The target is RNA polymerase, sigma-24 subunit, ECF subfamily, from Pseudonocardiaceae.

Target sequence: MTPGDSDDHAAAFGEFYHRERTRLFRFAAVMSPHLDHESAVQEAFVRAWRNWPAIAPGARRAWLVKTIRNLLVDQARRVERPSEVTDEVVARSRILVQRQREAETWHELNSTLAAIARLPDRLRTALVLRFWDFDDGEIADVLGCGRDSVRRYVSEARAQVSATVGNSERRVRGSRRGKGTT

Starting minibinder sequence: MTREQRNQRAAIRAILKARRRGGNRKDALIDIILDYGGIVSYDDLLSIALYIRVYLDGFSDEELQAIYDAL

Here is the predicted structure of the unmutated complex.
């Protein structure tokens, strides 16, 4: 045992855990709201502890994010989950107007959550990490891309989510027309 | 600070942040999911979203800041 090395690693790990755990739990929850993301984050920290000396101090956040992503992907591949997609269990009733507003908000919120979850993994990861104070270099490292690509990915992610949410036009079946061509 | 006050503050912050970058209510919804997803209950997320969509969307930045400071 190397007392000095072990004590230094434990202190650094504890400091990192305290500083980062809330953001990494939030990251995991947003990436996979219907999975056991708490277990994935806990396992990722266990692995980070075991590999602590091998992870460069500047790469530790990115390493944990990659590890959490992999664990969540592995969870998603296991069988179906009991998706309580909507819990419309009636249990409240107020003013009809307020109830209608709540239902519209519920649909918009769930639509936004679903749109984020359906983003290509690269776009979703960029969006979440950018919001969580990862700099473009860290995000580029996680994604294996250039820094300029990160900005583009974040912008595209927001655009895709916004375009999905609020599309309200009723589709006419088989609407066929020449879009201004003769 | 009450649960409702916290949710109103969260909604105001999200609207102001979205507006500073030229975004809109949909951007504020994205932001509250990123900030609070997995941290607060789904009912709290819905409450924050309701404040954003229904109660606070029409207020100016100055009015929102005044409401925030009063909470």
């Amino acid at each position: 045992m190397t007392p000095g090395d072990s004590d230094d690693h434990a202190a650094a790990f504890g400091e990192f855990y305290h500083r980062e755990r809330t953001r990494l739990f939030r990251f995991a929850a947003v990436m996979s709201p219907h999975l056991d993301h708490e277990s994935a984050v806990q396992e990722a920290f266990v692995r980070a502890w075991r590999n602590w000396p091998a992870i460069a101090p500047g790469a530790r956040r990115a390493w944990l994010v990659k590890t959490i992503r992999n664990l969540l992907v592995d969870q998603a591949r296991r069988v179906e989950r009991p998706s309580e997609v909507t819990d419309e269990v009636v249990a409240r009733s107020r003013i009809l107007v307020q109830r209608q507003r709540e239902a519209e908000t519920w649909h918009e919120l769930n639509s936004t959550l679903a749109a984020i979850a359906r983003l290509p993994d690269r776009l979703r990861t960029a969006l979440v990490l950018r919001f969580w104070d990862f700099d473009d270099g860290e995000i580029a490292d996680v994604l294996g891309c250039g820094r300029d690509s990160v900005r583009r990915y974040v912008s595209e992610a927001r655009a895709q989510v916004s375009a999905t949410v609020g599309n309200s036009e009723r589709r006419v079946r088989g609407s066929r027309r020449g879009k201004g061509t003769t | 600070m009450t649960r409702e006050q916290r949710n109103q503050r969260a909604a105001i912050r999200a609207i102001l942040k979205a507006r500073r970058r030229g975004g809109n209510r949909k951007d504020a919804l994205i932001d509250i999911i990123l900030d609070y997803g997995g941290i607060v209950s789904y009912d709290d997320l819905l409450s924050i979203a309701l404040y954003i969509r229904v109660y606070l969307d029409g207020f100016s930045d100055e009015e929102l800041q005044a409401i925030y400071d009063a909470l």

All structures and binding outcomes here are computed predictions, and none has been measured.

## Candidate 1: position 42

The binder takes arginine in place of Tyr42, a third-helix residue that lies against the target's Trp106 and Leu109 and hydrogen-bonds to its Trp106 and Asn110. The candidate is predicted to bind worse, so the starting sequence remains the working design. Arginine's contacts are unknown because the complex cannot be placed reliably, but a flexible, charged chain is probably a poor substitute for a ring that supplies both packing and hydrogen bonding.

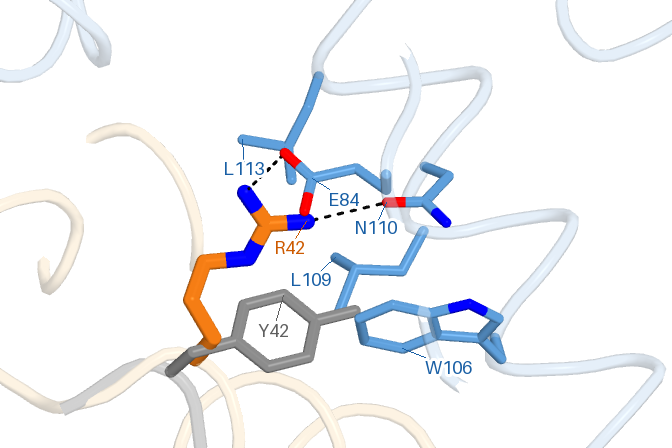
Arginine (orange) in place of the binder's Tyr42 (gray), with target residues including Trp106, Leu109 and Asn110 in blue. Only one of the repeated predictions is pictured each time, with dashes for its possible hydrogen bonds; the discussion ignores those that don't recur across predictions.

## Candidate 2: position 50

Asparagine goes in place of Leu50, which rests on the target's Glu102 and Thr105 from the third helix. Predicted binding is about the same, and leucine stays. The asparagine hydrogen-bonds to target Thr105, which may make up for the lost packing on this polar surface.

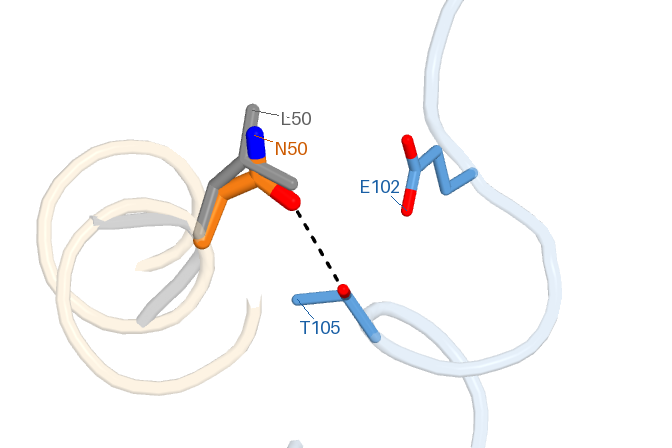
Asparagine in place of Leu50 near target Glu102 and Thr105, with the earlier binder overlaid on the new pose.

## Candidate 3: position 26

In the binder's second helix, asparagine stands in place of Lys26, which touches target Val165. The modelled interface neither improves nor deteriorates appreciably, and the substitution is dropped. Asparagine only grazes the target's Glu108, Ser162 and Val165, suggesting that the lysine it replaces also contributes little.

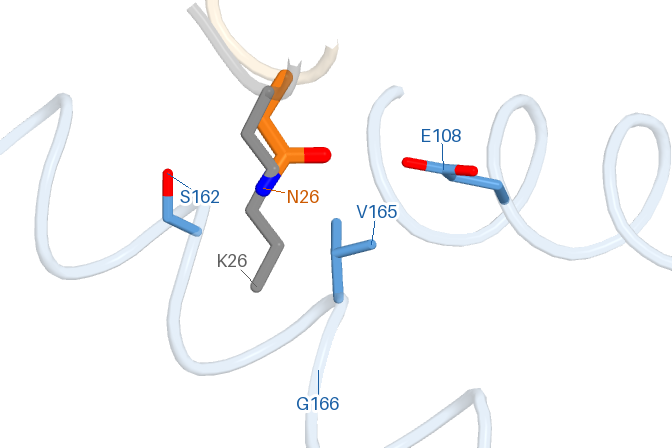
Asparagine in place of Lys26, with target Glu108, Ser162 and Val165.

## Candidate 4: position 26

This candidate has leucine in place of Lys26, the same neighbor of target Val165. The predicted effect is positive, and Leu26 enters the working design.

Leucine keeps that contact and also reaches the target's Val161 and Ser162, so a nonpolar side chain seems to suit this valine-lined patch. Elsewhere, binder Ile30 gains contact with target Ile116 and Phe131, while binder Asp31 loses its salt bridge to target Arg158.

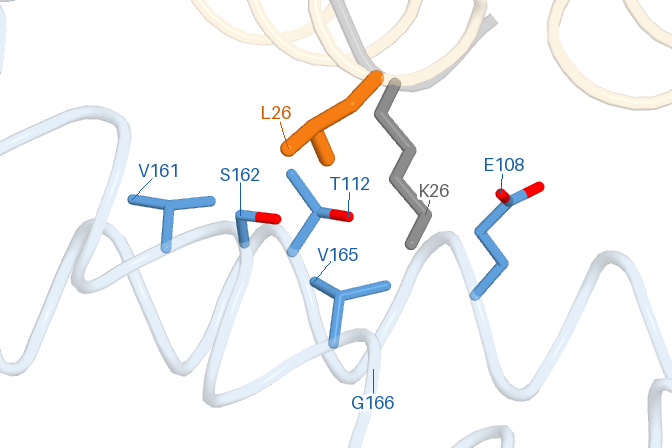
Leucine in place of Lys26, with target residues including Val161, Ser162 and Val165.

## Candidate 5: position 24

Aspartate comes in place of Asn24, a binder loop residue just before the second helix that has no lasting contact with the target. The modelled interface improves, and Asp24 is carried forward. It forms a salt bridge with target Arg158. Since aspartate and asparagine are nearly the same size, the added charge is the likely source of the gain.

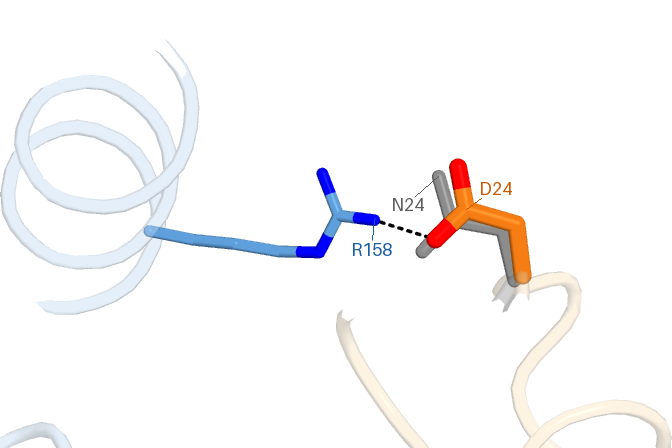
Aspartate in place of Asn24, with target Arg158.

## Candidate 6: position 30

The substitution is arginine in place of Ile30, which sits in the second helix against the target's Ile116, Phe131 and Val161. It is predicted to impair binding severely, and isoleucine stays. No dependable bound arrangement emerges. Presumably this nonpolar patch cannot accommodate a long side chain whose charge would have to be buried.

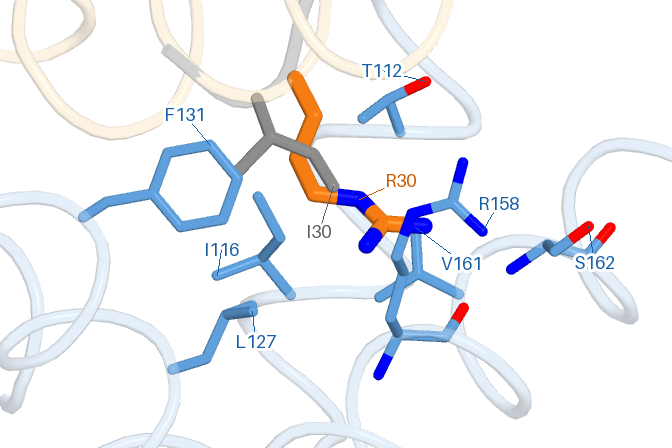
Arginine in place of Ile30, overlaid on the earlier design's pose, with target residues including Ile116, Phe131 and Val161.

## Candidate 7: position 43

The third helix receives glutamate in place of Asp43, which makes no consistent target contact. The predicted effect is neutral, leaving the working design as it is. Glutamate finds no steady partner either, so its extra length appears to offer nothing.

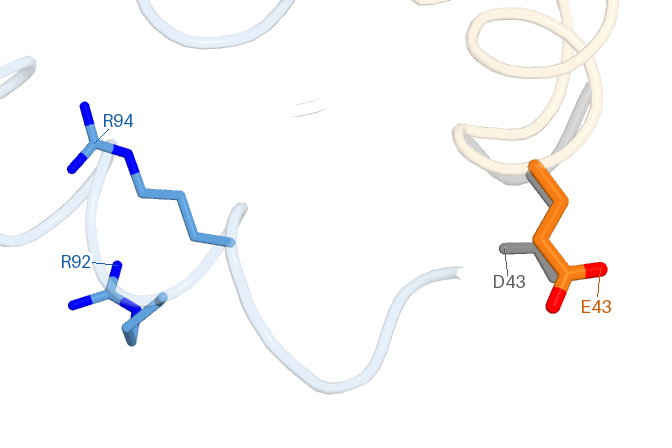
Glutamate in place of Asp43, with target Arg92 and Arg94.

## Candidate 8: positions 18, 29, 34 and 35

The binder's first helix takes methionine in place of Ala18, and its second takes valine in place of Leu29, phenylalanine in place of Leu34 and asparagine in place of Asp35. Ala18 has no regular target partner, Leu29 touches target Glu108, and Leu34 meets target Val30, Val128 and Phe131. Asp35 hydrogen-bonds to target Trp132 and makes a backbone hydrogen bond with target Arg26. The combination is predicted to bind better, and all four substitutions join the working design.

The binder settles in a shifted position, with Phe34 against the target's Ile116, Leu127, Val128 and Phe131. Binder Val29 and Leu26 now touch target Thr112, whereas Asn35 only brushes target Trp132 and Met18 remains unengaged. Fuller packing by the aromatic ring is a plausible explanation, but no substitution is tested alone, so the credit belongs to the set.

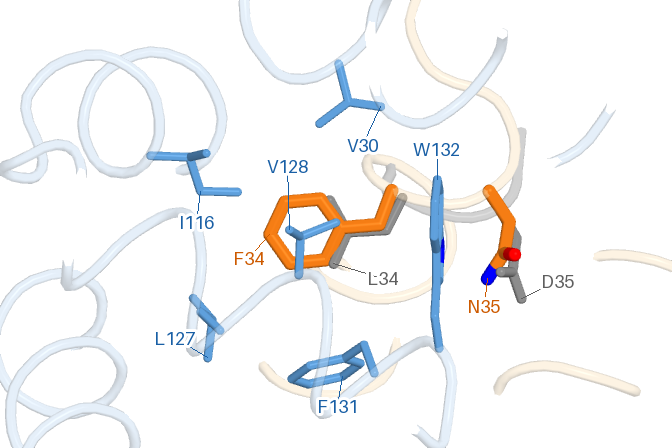
Phenylalanine in place of Leu34 and asparagine in place of Asp35, with target residues including Ile116, Leu127, Phe131 and Trp132.

## Candidate 9: positions 21, 35, 46 and 50

Here the binder has lysine in place of Arg21, methionine in place of Asn35, phenylalanine in place of Leu46 and serine in place of Leu50. Arg21, in the first helix, forms a salt bridge with target Asp133, hydrogen-bonds to the backbone of target Arg130 and Phe131, and leans on that phenylalanine. Asn35 skims target Trp132. In the third helix, Leu46 covers target Thr105, Trp106 and Leu109, and Leu50 meets target Glu102 and Thr105. Predicted binding hardly changes, and none of the four is kept.

In the altered pose, Lys21 retains only the salt bridge and Ser50 scarcely reaches the target. Phe46, however, extends to target Glu102, and Met35 makes a backbone hydrogen bond with target Arg26. Gains and losses may cancel.

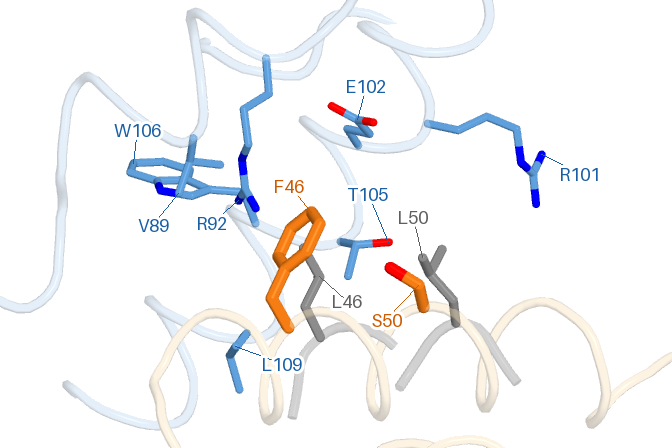
Phenylalanine in place of Leu46 and serine in place of Leu50, with target residues including Glu102, Thr105, Trp106 and Leu109.

## Candidate 10: positions 21, 27, 33 and 34

Lysine in place of Arg21, the partner of target Asp133, now accompanies three second-helix substitutions: isoleucine in place of Asp27, leucine in place of Ile33 and valine in place of Phe34. Asp27 pairs with target Arg158 and touches target Phe131. Ile33 lies among target Leu109, Thr112, Leu113 and Ile116, while Phe34 occupies the adjoining nonpolar patch. The modelled interface deteriorates sharply, and the set is discarded.

The binder moves, and the salt bridges from its positions 21 and 27 disappear. Neither Leu33 nor Val34 reaches target Ile116, and Val34 also loses target Leu127, though it gains target Trp132. Lost charge pairing and thinner packing probably both contribute, in proportions that cannot be separated.

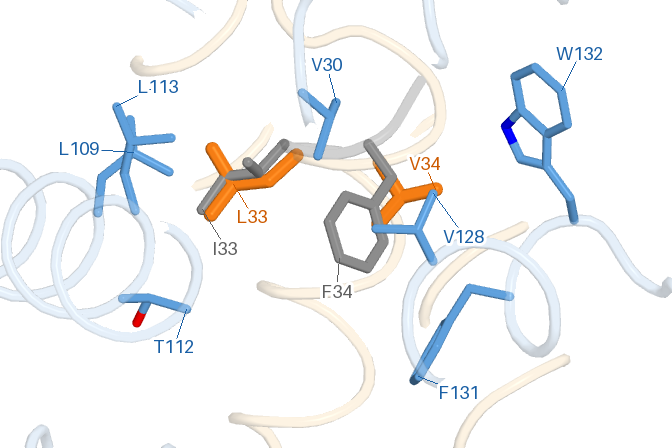
Valine in place of Phe34 and leucine in place of Ile33, with target residues including Leu109, Leu113, Val128 and Phe131.

## Candidate 11: position 39

The loop between the binder's second and third helices takes valine in place of Ile39, which has no persistent target contact in the working design. The candidate is predicted to bind about equally well and is not adopted. As the pose adjusts, Val39 touches target Arg26 and binder Leu50 reaches target Arg101, apparently with little net benefit.

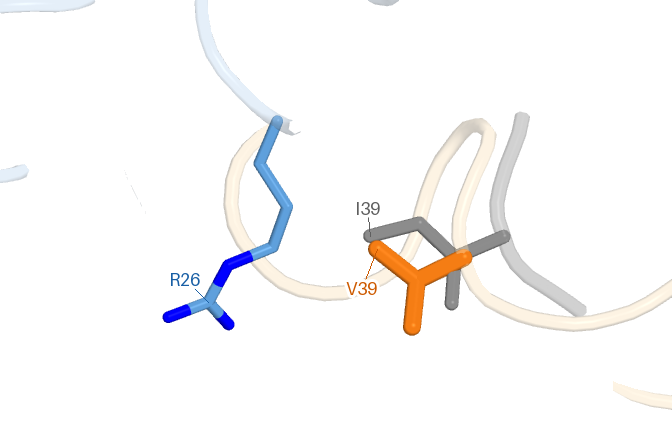
Valine in place of Ile39, with target Arg26.

## Candidate 12: position 26

Glutamine is tried in place of Leu26, which now nestles against the target's Thr112, Arg158, Val161 and Ser162. The predicted effect is negative, so leucine stays. Glutamine hydrogen-bonds to target Ser162 and still meets target Val161, but the binder shifts and its Asp24 loses the salt bridge to target Arg158. The new hydrogen bond seems too little to repay that loss and the reduced packing.

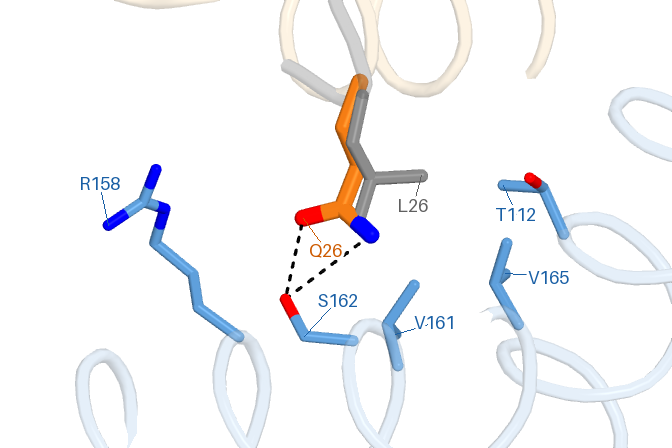
Glutamine in place of Leu26, with target Thr112, Arg158, Val161 and Ser162.

## Candidate 13: positions 25, 29, 35 and 50

This binder combines proline in place of Arg25, leucine in place of Val29, aspartate in place of Asn35 and serine in place of Leu50. Arg25 opens the second helix and forms a salt bridge with target Glu108. Val29 touches target Thr112, Asn35 grazes target Trp132, and Leu50 rests on target Glu102 and Thr105. The candidate is predicted to bind far worse, and nothing is carried forward.

With the binder repositioned, Pro25 has no stable target contact, Leu29 meets target Glu108 instead of Thr112, and Ser50 makes only slight contact. Binder Leu26 also loses target Thr112 and Arg158. These losses together may outweigh the salt bridge that Asp35 gains with target Arg23, but no single substitution can be blamed.

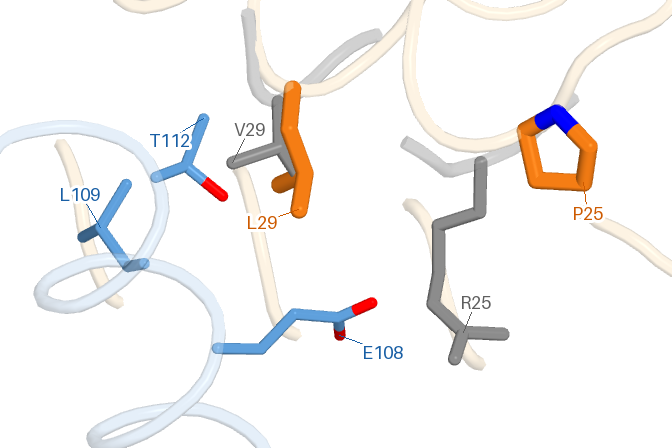
Leucine in place of Val29 and proline in place of Arg25, with target Glu108, Leu109 and Thr112.

## Candidate 14: position 45

Isoleucine goes in place of Leu45, a third-helix residue touching target Leu109. The substitution is predicted to impair binding and is left out. Isoleucine touches the same target residue, so the local contacts do not explain the result. Its branch near the backbone may nudge the helices, since the pose changes and binder Ile30 parts from target Val161.

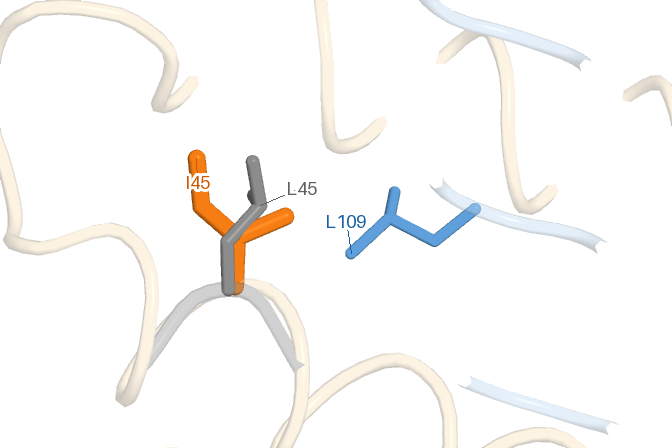
Isoleucine in place of Leu45 near target Leu109, with the earlier binder overlaid on the new pose.

## Candidate 15: position 26

Lysine in place of Leu26 restores the starting residue where leucine contacts the target's Thr112, Arg158, Val161 and Ser162. The modelled interface deteriorates, and Leu26 remains. In the shifted complex, lysine rests only on target Ser162, and the salt bridge from binder Asp24 to target Arg158 breaks. As with glutamine, this suggests that leucine both covers the patch and helps keep the neighboring charges aligned.

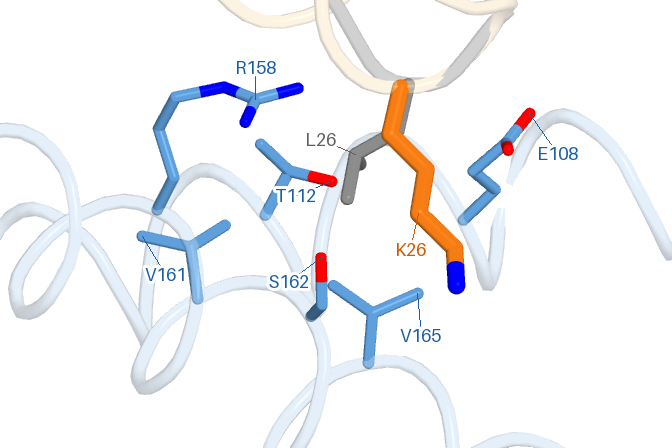
Lysine in place of Leu26, with target residues including Thr112, Arg158, Val161 and Ser162.

## Candidate 16: positions 21, 25, 35 and 43

The binder carries phenylalanine in place of Arg21, histidine in place of Arg25, phenylalanine in place of Asn35 and glutamine in place of Asp43. Arg21 engages the target's Arg130, Phe131 and Asp133, and Arg25 pairs with target Glu108. Asn35 lightly touches target Trp132, while Asp43 has no steady partner. Together the substitutions have a negative predicted effect, and the working design stands.

The pose changes, and neither Phe21 nor His25 holds a target contact. Phe35 settles against target Trp132, Gln43 stays unengaged, and binder Asp24 and Leu26 both lose target Arg158. The added aromatic contact probably cannot offset the missing salt bridges, although the individual effects are unresolved.

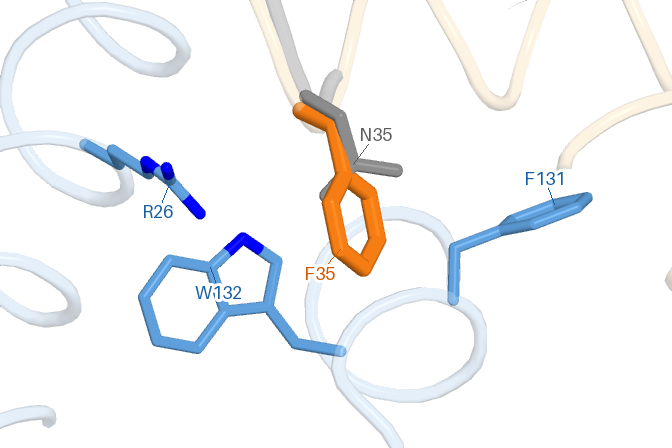
Phenylalanine in place of Asn35, with target Arg26, Phe131 and Trp132.

## The resulting design and what the predictions favor

The best design overall is candidate 8, which is predicted to bind far better than the starting sequence. It differs from the start by Met18, Asp24, Leu26, Val29, Phe34 and Asn35.

Final sequence: MTREQRNQRAAIRAILKMRRRGGDRLDAVIDIIFNYGGIVSYDDLLSIALYIRVYLDGFSDEELQAIYDAL

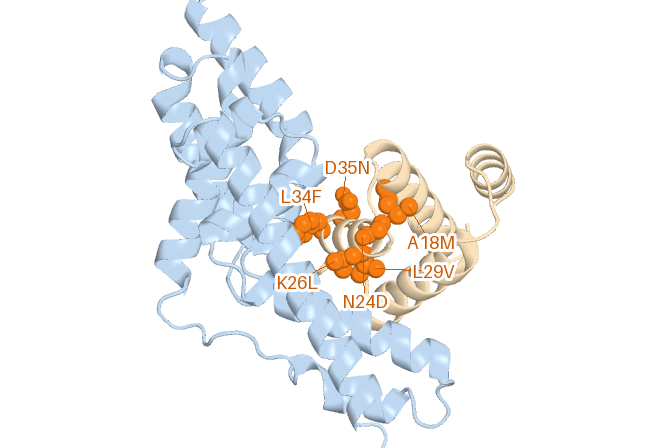
The whole final complex, with the target pale blue, the binder pale orange and the side chains that differ from the start as orange spheres.

The predictions favor a nonpolar face on the binder's second helix. Leu26, Val29, Ile30, Ile33 and Phe34 cover a target surface that includes Leu109, Thr112, Ile116, Leu127, Phe131 and Val161. Leucine at binder position 26 has the clearest support, outperforming lysine and glutamine, while asparagine only matches lysine. Val29 and Phe34 are supported only as part of a group, and Met18 and Asn35 have no demonstrated benefit of their own. On the third helix, Tyr42, Leu45 and Leu46 gather around target Leu109, with the tyrosine also hydrogen-bonding to target Trp106 and Asn110.

Around this core, the models favor complementary charges. Binder Asp24 and Asp27 face target Arg158, binder Arg21 faces target Asp133, and binder Arg25 and Arg53 face target Glu108. Of these, only Asp24 is tested alone. Binder positions 39, 43 and 50 tolerate the single substitutions tried, without predicted gain.

The predictions argue against arginine at binder positions 30 and 42, polar side chains at 26, and even the modest change to isoleucine at 45. They also disfavor the combinations that remove salt bridges from positions 21, 25 or 27, including the one that shrinks Phe34 to valine.